Interviewer: What is the target, and which sequences do we start from? I have these two entries.
Target, a helix-turn-helix transcriptional regulator from Actinomycetota, perhaps one domain of it: MPTDSLGTAIRAARAAHGLSLQQVAERAGCSPGYVHKLEMDRVRTPSPRVLAGLAEALGLPYDQLMGAAGYEPLATAPTPPAMPGAIKRYSNAHIVKLLEEVQRELAAIRELLATTIRVQ
Starting binder, an antibody Fv with its heavy and light variable domains: VH: QVQLVESGGGVVQPGRSLRLSCAASGFTFSSYIMHWVRQAPGKGLEWVAIISADGDRKYYADSVKGRFTISRDNSKNTLHLQMNSLRAEDTAIYYCARDVEPDDDDELDFNMGVWGQGTTVTVSS VL: QSVLTQPPSVSEAPRQRVTISCSGSSSNIGVEDVNWYQQFPGKAPKLLIYYQGIRISGVSDRFSGSKSGTSASLAISGLQSEDEAYYYCAAVDRSLNTLVFGGGTKLTVL

Backbone model:
């Protein structure tokens, strides 16, 4: 299976244990609303303390939850891949110009979204 | 203890202005979405405005848009509502409210879990 | 005229169960979670239920919220005289781009 999102993994394990949001939250030391937001993948930086509590409450490997949340494991660093062949290089000035173009496009998108309370 | 205390209400004539304030204590004010909600005498609840924790996103009910401005000062733990061009239909108790959960995603929540006791605004000739 | 429709009043005997309905549309309850608020006369509202039926800490499990289609219900079991209050439903309406409240329901415990 491809890697499930943090929220999908939490929701599936909670359903498998037949636990309510309230029961999981009590065991993990957080609010049930926070568990709900985690299950919906709405939390930008999930708390490692809460992830540890969820791992314990749901019988999930802690490292699996931390990995799904985007935290890097201490024991493994990837070996950089070899770079075969020549790659065309851009000057710093060209890179800055490209980044400025991306920033302008992002600003335009933010402006379009600023008039609604829900992102569709 | 978590507490919200509104002030600045009063009796004013139509067309005038008032500025409401809400003092927050007992929680990390800068982490939470804040709201203003009003209730006309003998009537139900009406949502007025929302502001994100950092103050960058603000939205208003159509009935007040262009006349009211929500703002916050996170260094002083205060929320404000500037009310201009007041009308008789703005007469209400105005409540300051905090969302249940900290502001930590792109979607605004409207789960008003902590409320002040309100401040009364009366607009009459 | 409220976007979300609630009965103006409901009543029931102590220890019984009552439900309070909230009727909306596909632009609000059909696609958004429903909140429930309790308000005693002269007091600020108090949130009881948010998200998918989650009770706020300290709210009795006698209170439960549910929805089906474009309608929602607040159920109160084991009615007590202390439950006598006004009850409001609320949801975001995506078409109106605003939070909408129901008109409120006065609960009387007989």
């Amino acid at each position: 299976m491809p890697t499930d999102s943090l929220g999908t993994a939490i929701r599936a394990a909670r359903a498998a244990h037949g636990l309510s949001l309230q029961q999981v939250a009590e065991r993990a030391g957080c609010s049930p609303g926070y568990v709900h937001k985690l299950e919906m993948d709405r939390v930008r930086t999930p708390s490692p303390r809460v992830l540890a509590g969820l791992a314990e409450a749901l019988g999930l490997p802690y490292d699996q939850l931390m990995g799904a949340a985007g935290y890097e494991p201490l024991a493994t660093a990837p070996t950089p891949p070899a770079m075969p062949g020549a790659i065309k290089r851009y000057s710093n000035a060209h890179i800055v110009k490209l980044l400025e173009e991306v920033q302008r496009e992002l600003a335009a998108i933010r402006e379009l979204l600023a008039t609604t309370i829900r992102v569709q | 203890q978590v507490q919200l205390v509104e002030s600045g209400g009063g009796v004013v004539q139509p067309g005038r202005s008032l500025r409401l304030s809400c003092a927050a204590s007992g929680f990390t004010f800068s982490s939470y979405i804040m709201h203003w909600v009003r209730q006309a005498p003998g009537k139900g609840l009406e949502w007025v405005a929302i502001i994100s924790a950092d103050g960058d996103r603000k939205y208003y009910a159509d009935s007040v848009k262009g006349r009211f401005t929500i703002s916050r000062d996170n260094s002083k733990n205060t929320l404000h509502l500037q009310m201009n061009s007041l009308r008789a239909e703005d007469t209400a108790i105005y409540y300051c409210a905090r969302d249940v959960e900290p502001d930590d995603d792109d979607e605004l929540d409207f789960n008003m879990g902590v409320w002040g006791q309100g401040t009364t605004v009366t607009v009459s000739s | 005229q409220s976007v979300l429709t609630q009965p103006p009043s409901v009543s029931e005997a102590p220890r019984q169960r009552v439900t309070i309905s909230c009727s909306g549309s596909s632009s609000n309850i059909g696609v958004e979670d429903v909140n429930w608020y309790q308000q005693f006369p002269g007091k600020a509202p108090k949130l009881l239920i948010y998200y998918q039926g989650i009770r706020i800490s300290g709210v009795s499990d006698r209170f439960s919220g549910s929805k089906s289609g474009t309608s929602a219900s607040l159920a109160i079991s084991g009615l007590q005289s202390e439950d006598e209050a006004y009850y409001y439903c609320a949801a975001v309406d995506r078409s109106l781009n605003t939070l909408v409240f129901g008109g409120g329901t006065k609960l009387t415990v007989l």

Designer: Proteins of this family typically bind DNA. Every structure and every effect on binding we discuss is computed, not measured by experiment. Residues are numbered sequentially along each chain, not by an antibody scheme.

Interviewer: Where is the site?

Designer: On the target's helices it takes in Leu21, Gln22, Pro32, Gly33, Tyr34, His36, Lys37 and Met40; on its loops, Ser31, Arg42, Val43, Arg44 and Thr45. Lys37, Arg42 and Arg44 make it strongly basic. The starting design has no reliable predicted placement there, so its contacts can't be described.

Interviewer: Take heavy A53I, in CDR-H2. Does it reduce how well the binder holds the target?

Designer: Yes, the predicted hold is reduced, and the working design stays as it was. Isoleucine is bulkier and greasier than alanine, but neither version has a dependable pose, so contacts can't explain the loss.

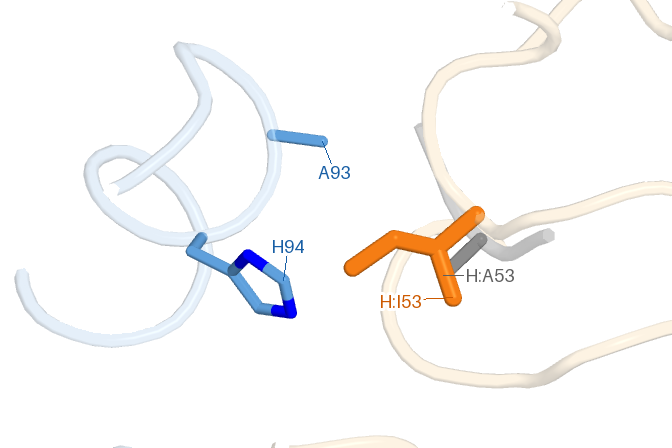
Close-up of heavy A53I, old side chain gray and new one orange, near target residues Ala93 and His94 in blue, with the old binder laid onto the new pose. In every panel, a dashed line is a polar contact in that particular model; some don't hold up in repeat predictions, and the text doesn't count them.

Interviewer: Assume heavy D104N + heavy F110G + light E32Q were introduced, two substitutions in CDR-H3 and one in CDR-L1. Is binding predicted to drop?

Designer: Yes, it's predicted to drop, so none is kept. Two acids become neutral and an aromatic ring disappears. Losing negative charge against a basic site could hurt, but with no trustworthy pose the three effects can't be separated.

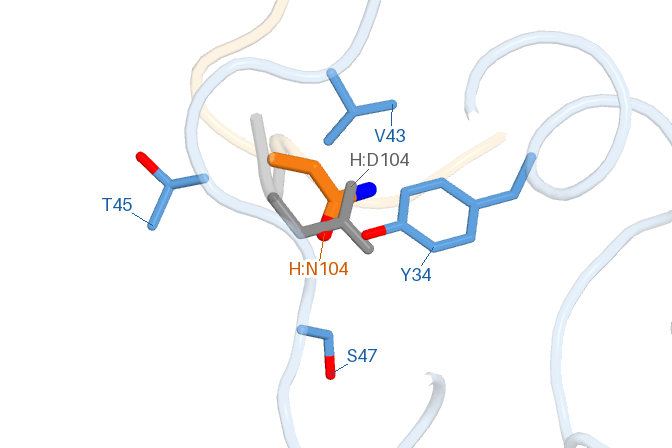
Close-up of heavy D104N near target residues Tyr34, Val43, Thr45 and Ser47, with the old binder laid onto the new pose.

Interviewer: What does light I29D + light T98Y do to binding? These sit in CDR-L1 and CDR-L3.

Designer: It strengthens predicted binding, and both substitutions are carried forward. Yet neither Asp29 nor Tyr98 makes a lasting contact with the target. One adds a negative charge and the other an aromatic ring, but the contacts don't show why the pair helps, or which member matters.

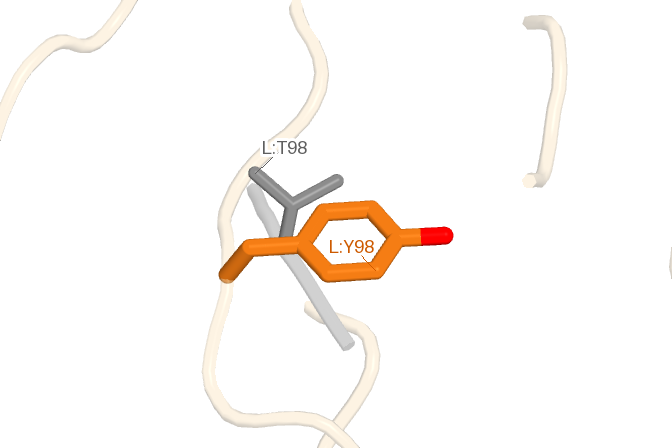
Close-up of light T98Y, with the old binder laid onto the new pose and no target residue near enough to be drawn.

Interviewer: True or false: relative to the working design, heavy E101D in CDR-H3 would favor binding.

Designer: False; predicted binding is about level, and Glu101 stays. In the working design, heavy Glu101 hydrogen-bonds to target Ser31 and lies against Gly33 and Lys37. The shorter aspartate keeps the hydrogen bond but loses those other contacts. Elsewhere, heavy Asp106 gains a salt bridge with target Arg44, which may offset the loss.

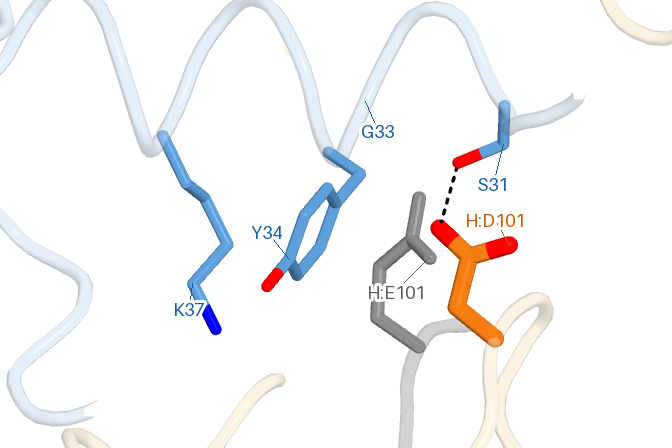
Close-up of heavy E101D with target residues Ser31, Gly33, Tyr34 and Lys37.

Interviewer: Would light Y50V, a framework substitution beside CDR-L2, leave the binder holding the target any differently?

Designer: Yes, much more weakly by prediction, so Tyr50 remains. Its ring rests against target Gly33; with valine, no dependable placement is left. Losing a large aromatic surface probably contributes, though one contact with a glycine hardly accounts for so large a drop.

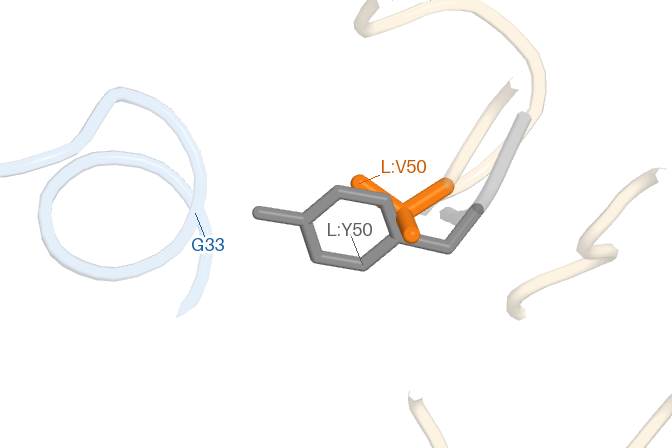
Close-up of light Y50V with target residue Gly33.

Interviewer: I hope you don't mind my asking, but does light R94Q in CDR-L3 reduce the binder's hold?

Designer: Yes, the hold is predicted to weaken, and Arg94 stays. That arginine lies against target Arg42, like charge beside like charge. Glutamine removes the clash of charges, but the variant has no reliable pose. So neutralizing this position isn't enough by itself, and the contacts don't say why.

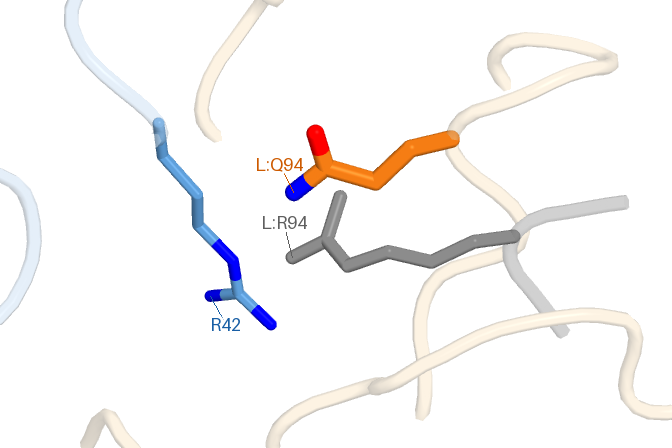
Close-up of light R94Q with target residue Arg42.

Interviewer: Assume light D33Y + light Y51L + light R94D, one substitution in each light-chain CDR. Is binding predicted to drop?

Designer: Yes, it's predicted to drop, and all three are set aside. Light Asp33 had a salt bridge with target Arg42; Tyr33 instead leans on His36. Light Tyr51 touched Gly33, His36 and Lys37, while Leu51 keeps only His36. Asp94 finds no lasting partner. The pose also shifts, costing heavy Asp105 and Asp106 their contacts with Arg44. The lost charge pairing is a plausible factor, but the blame can't be divided.

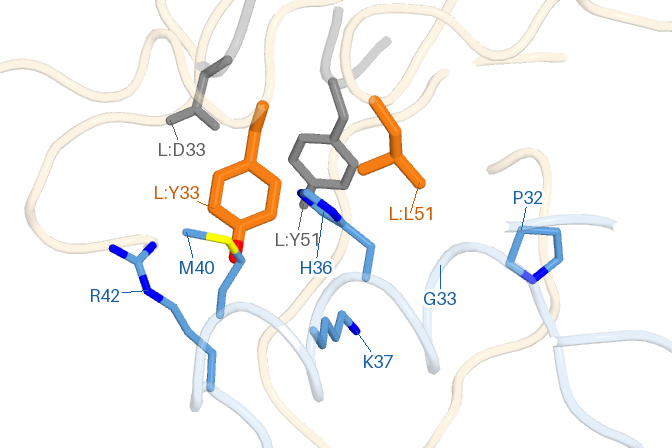
Close-up of light Y51L and light D33Y with target residues Pro32, Gly33, His36, Lys37, Met40 and Arg42.

Interviewer: What does heavy P102K + light E32R + light Y51D do to binding? That's CDR-H3, CDR-L1 and CDR-L2.

Designer: It weakens predicted binding severely, so the working design is unchanged. Heavy Pro102 only grazes target Lys37, and light Glu32 only grazes Met40, while light Tyr51 has the broader contact with Gly33, His36 and Lys37. The variant has no dependable pose. Two new positive charges facing a basic site probably repel it, though the loss of Tyr51 may matter just as much.

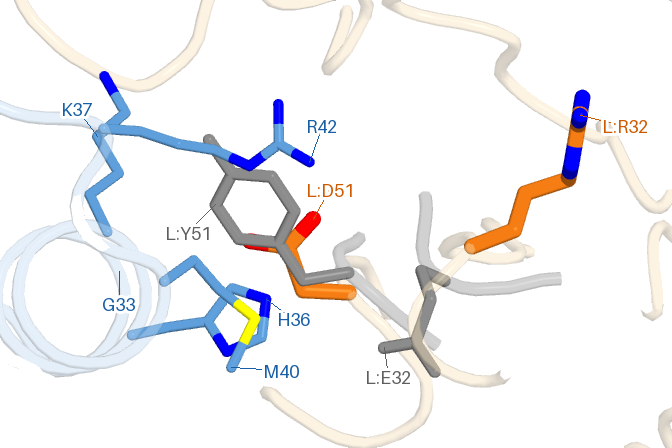
Close-up of light Y51D and light E32R with target residues Gly33, His36, Lys37, Met40 and Arg42.

Interviewer: True or false: heavy D104Q + heavy D106W, both in CDR-H3, would favor binding over the working design.

Designer: False; predicted binding is essentially unaffected, and neither is adopted. Gln104 gives up aspartate's salt bridge with target Lys37 but keeps a backbone-to-backbone hydrogen bond with Arg44. Trp106 keeps the backbone link to Arg42 and covers Arg42 as well as Arg44. The larger aromatic surface may make up for the missing charge pair.

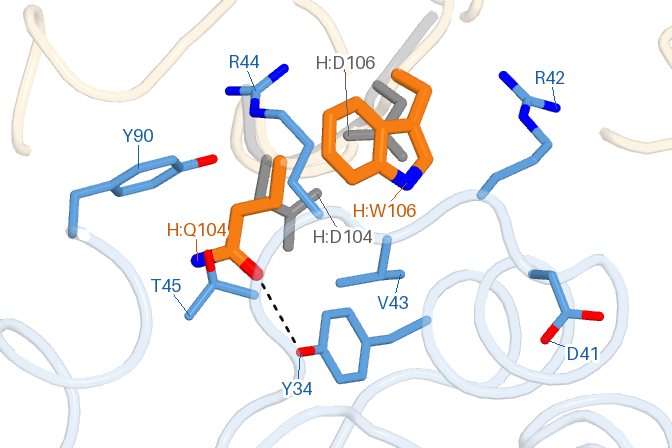
Close-up of heavy D106W and heavy D104Q with target residues including Tyr34, Arg42, Val43, Arg44 and Thr45.

Interviewer: Would heavy E101Y + light D33Q, in CDR-H3 and CDR-L1, leave the binder holding the target any differently?

Designer: Yes, more weakly by prediction, so both acids stay. Tyr101 lies against target Ser31 and Pro32 but loses glutamate's hydrogen bond to Ser31. Gln33 loses the salt bridge with Arg42 and gains no lasting contact. The pose moves as well, and light Tyr50 comes away from Gly33. Swapping two acids for neutral residues likely suits this basic site poorly, but their shares are unknown.

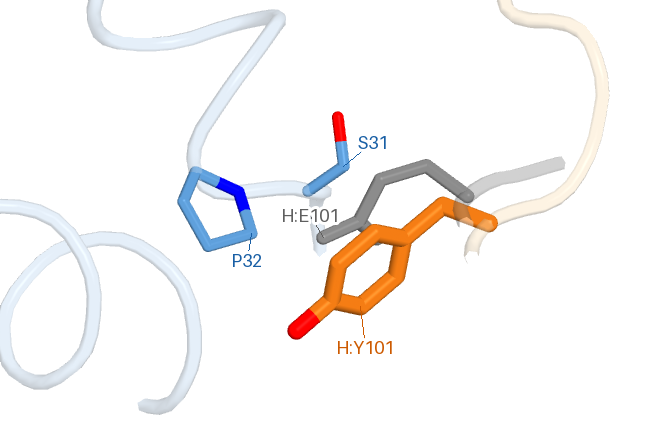
Close-up of heavy E101Y with target residues Ser31 and Pro32, with the old binder laid onto the new pose.

Interviewer: Does light Y50W + light Y51S + light R94Y reduce how well the binder holds on? I mean the framework position, CDR-L2 and CDR-L3.

Designer: Yes, the predicted hold is greatly reduced, and nothing is kept. The contacts of Tyr50 with target Gly33, of Tyr51 with Gly33, His36 and Lys37, and of Arg94 with Arg42 have no reliable replacement. Serine is far smaller than tyrosine, so lost surface at 51 may contribute, but the trio can't be untangled.

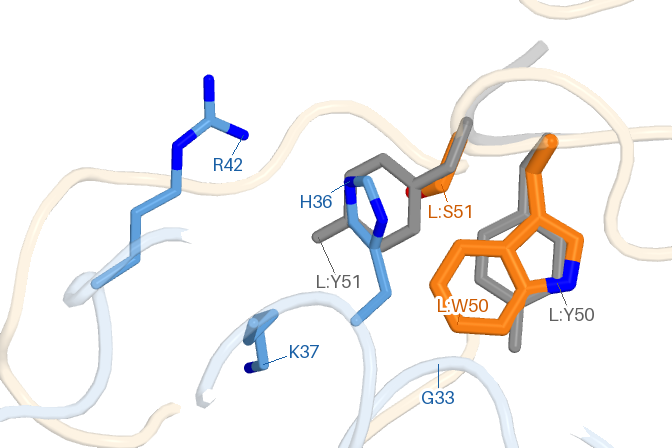
Close-up of light Y51S and light Y50W with target residues Gly33, His36, Lys37 and Arg42, with the variant laid onto the earlier design's pose.

Interviewer: Assume light I54L were introduced in CDR-L2. Is binding predicted to drop?

Designer: Yes, predicted to drop, so Ile54 stays. Both side chains sit against target Leu21 and Pro32, and both are greasy and alike in size. The listed contacts therefore don't explain the result; a subtle difference in fit is possible.

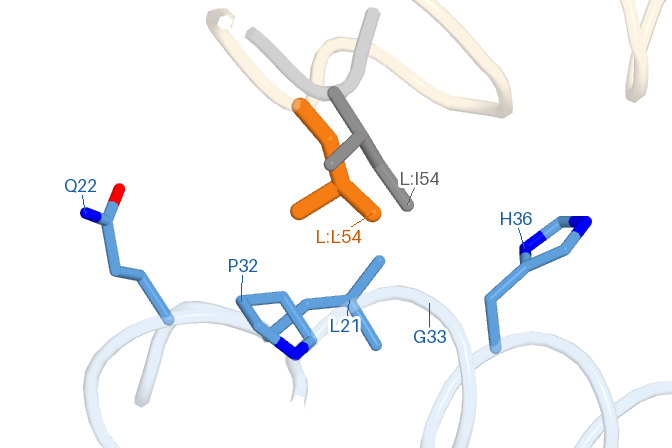
Close-up of light I54L with target residues Leu21, Gln22, Pro32, Gly33 and His36.

Interviewer: What does heavy D106E in CDR-H3 do to binding?

Designer: It strengthens predicted binding, and Glu106 joins the working design. Asp106 had a backbone-to-backbone hydrogen bond with target Arg42 and touched Arg44. The glutamate side chain touches Val43 and Arg44, forms a salt bridge with Arg44 and hydrogen-bonds to its backbone. The extra length probably helps the acid engage that arginine. Nearby, heavy Glu101 now hydrogen-bonds to the backbone of Gly33, while light Tyr50 loses its contact with Gly33 and Tyr51 its contact with Lys37.

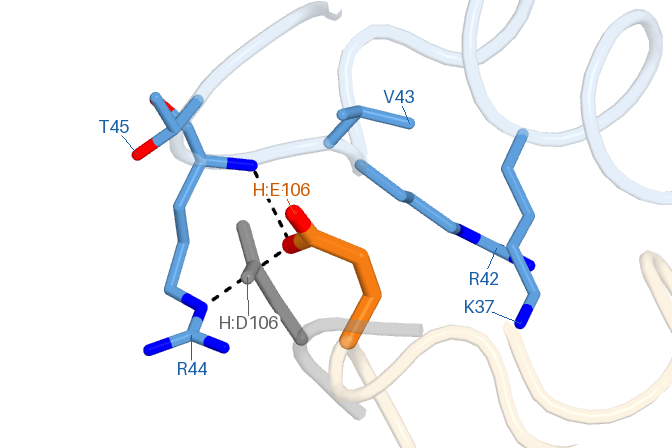
Close-up of heavy D106E with target residues Lys37, Arg42, Val43, Arg44 and Thr45, with the old binder laid onto the new pose.

Interviewer: True or false: light Y51W in CDR-L2 would favor binding over this updated design.

Designer: False; it's predicted to disfavor binding, and Tyr51 stays. Trp51 keeps the contacts with target Gly33 and His36 and adds Lys37, while light Gln52 gains Leu21. Light Glu32, however, loses Met40. More contact accompanies a weaker prediction, so the contact list doesn't settle it; the bulkier ring may simply fit less well.

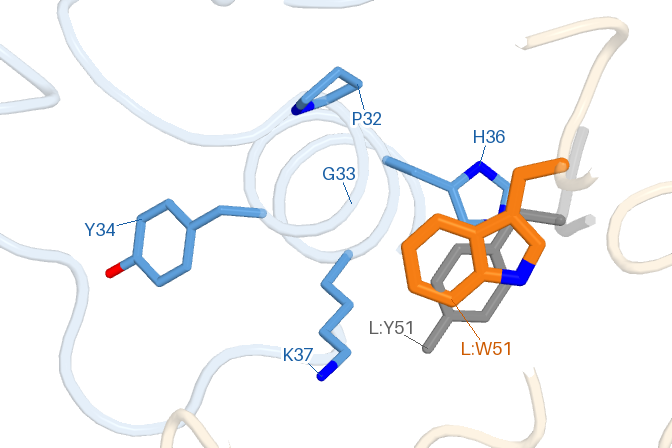
Close-up of light Y51W with target residues Pro32, Gly33, Tyr34, His36 and Lys37.

Interviewer: Would heavy D109S + light I56P + light R94H leave the binder holding the target any differently? They're in CDR-H3, CDR-L2 and CDR-L3.

Designer: Yes, more strongly by prediction, and all three are carried forward. Ser109 gives up aspartate's salt bridge with target Lys37 and makes only slight contact. Position 56 has no lasting contact before or after. His94 just brushes Arg42, where Arg94 had set like charge against like. Meanwhile light Glu32 gains a salt bridge with Arg42. Easing that repulsion may help, but the gain belongs to the trio.

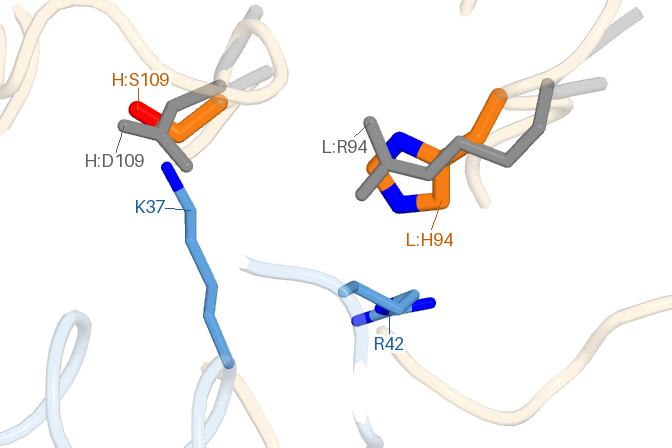
Close-up of heavy D109S and light R94H with target residues Lys37 and Arg42.

Interviewer: So which design finishes best?

Designer: This last one. It carries heavy D106E + D109S and light I29D + I56P + R94H + T98Y, and is predicted to bind far better than the start, with moderate confidence in its interface.
Final design: VH: QVQLVESGGGVVQPGRSLRLSCAASGFTFSSYIMHWVRQAPGKGLEWVAIISADGDRKYYADSVKGRFTISRDNSKNTLHLQMNSLRAEDTAIYYCARDVEPDDDEELSFNMGVWGQGTTVTVSS VL: QSVLTQPPSVSEAPRQRVTISCSGSSSNDGVEDVNWYQQFPGKAPKLLIYYQGIRPSGVSDRFSGSKSGTSASLAISGLQSEDEAYYYCAAVDHSLNYLVFGGGTKLTVL

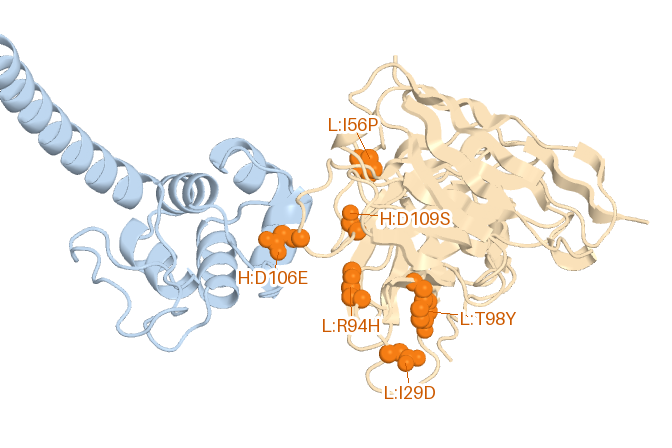
The whole final complex, target pale blue and binder pale orange, with the side chains that differ from the start as orange spheres.

Interviewer: What does this target want from a binder?

Designer: The predictions favor acids facing its basic patch. In heavy CDR-H3, Glu106 pairs with target Arg44, Glu107 with Arg42 and Asp104 with Lys37. In light CDR-L1, Glu32 and Asp33 both pair with Arg42. The clearest evidence is at heavy 106, where glutamate alone improves on aspartate. Heavy 101 suits an acid near Ser31 and Gly33, with glutamate and aspartate about equal. Heavy Glu107 itself is never varied.

Interviewer: Does every acid matter?

Designer: No. Heavy 109 gives up its salt bridge within a favorable trio, and heavy 104 loses its charge in a pair that stays level.

Interviewer: And the uncharged positions?

Designer: Keep tyrosine at light 51, against Gly33 and His36: tryptophan alone is worse, and leucine, serine and aspartate appear only in losing combinations. Keep tyrosine at light 50 too, since valine alone is far worse, although its role may be indirect, as the final interface lists no contact for it. Light 54 prefers isoleucine to leucine against Leu21 and Pro32.

Interviewer: What should a designer avoid?

Designer: Be wary of adding positive charge opposite Lys37 and Arg42, though that warning rests on a combined variant. At light 94, histidine appears in a favorable trio while glutamine alone is worse, so removing the arginine's charge is no guarantee. And don't count contacts alone: light Y51W adds some and is still predicted to bind less well.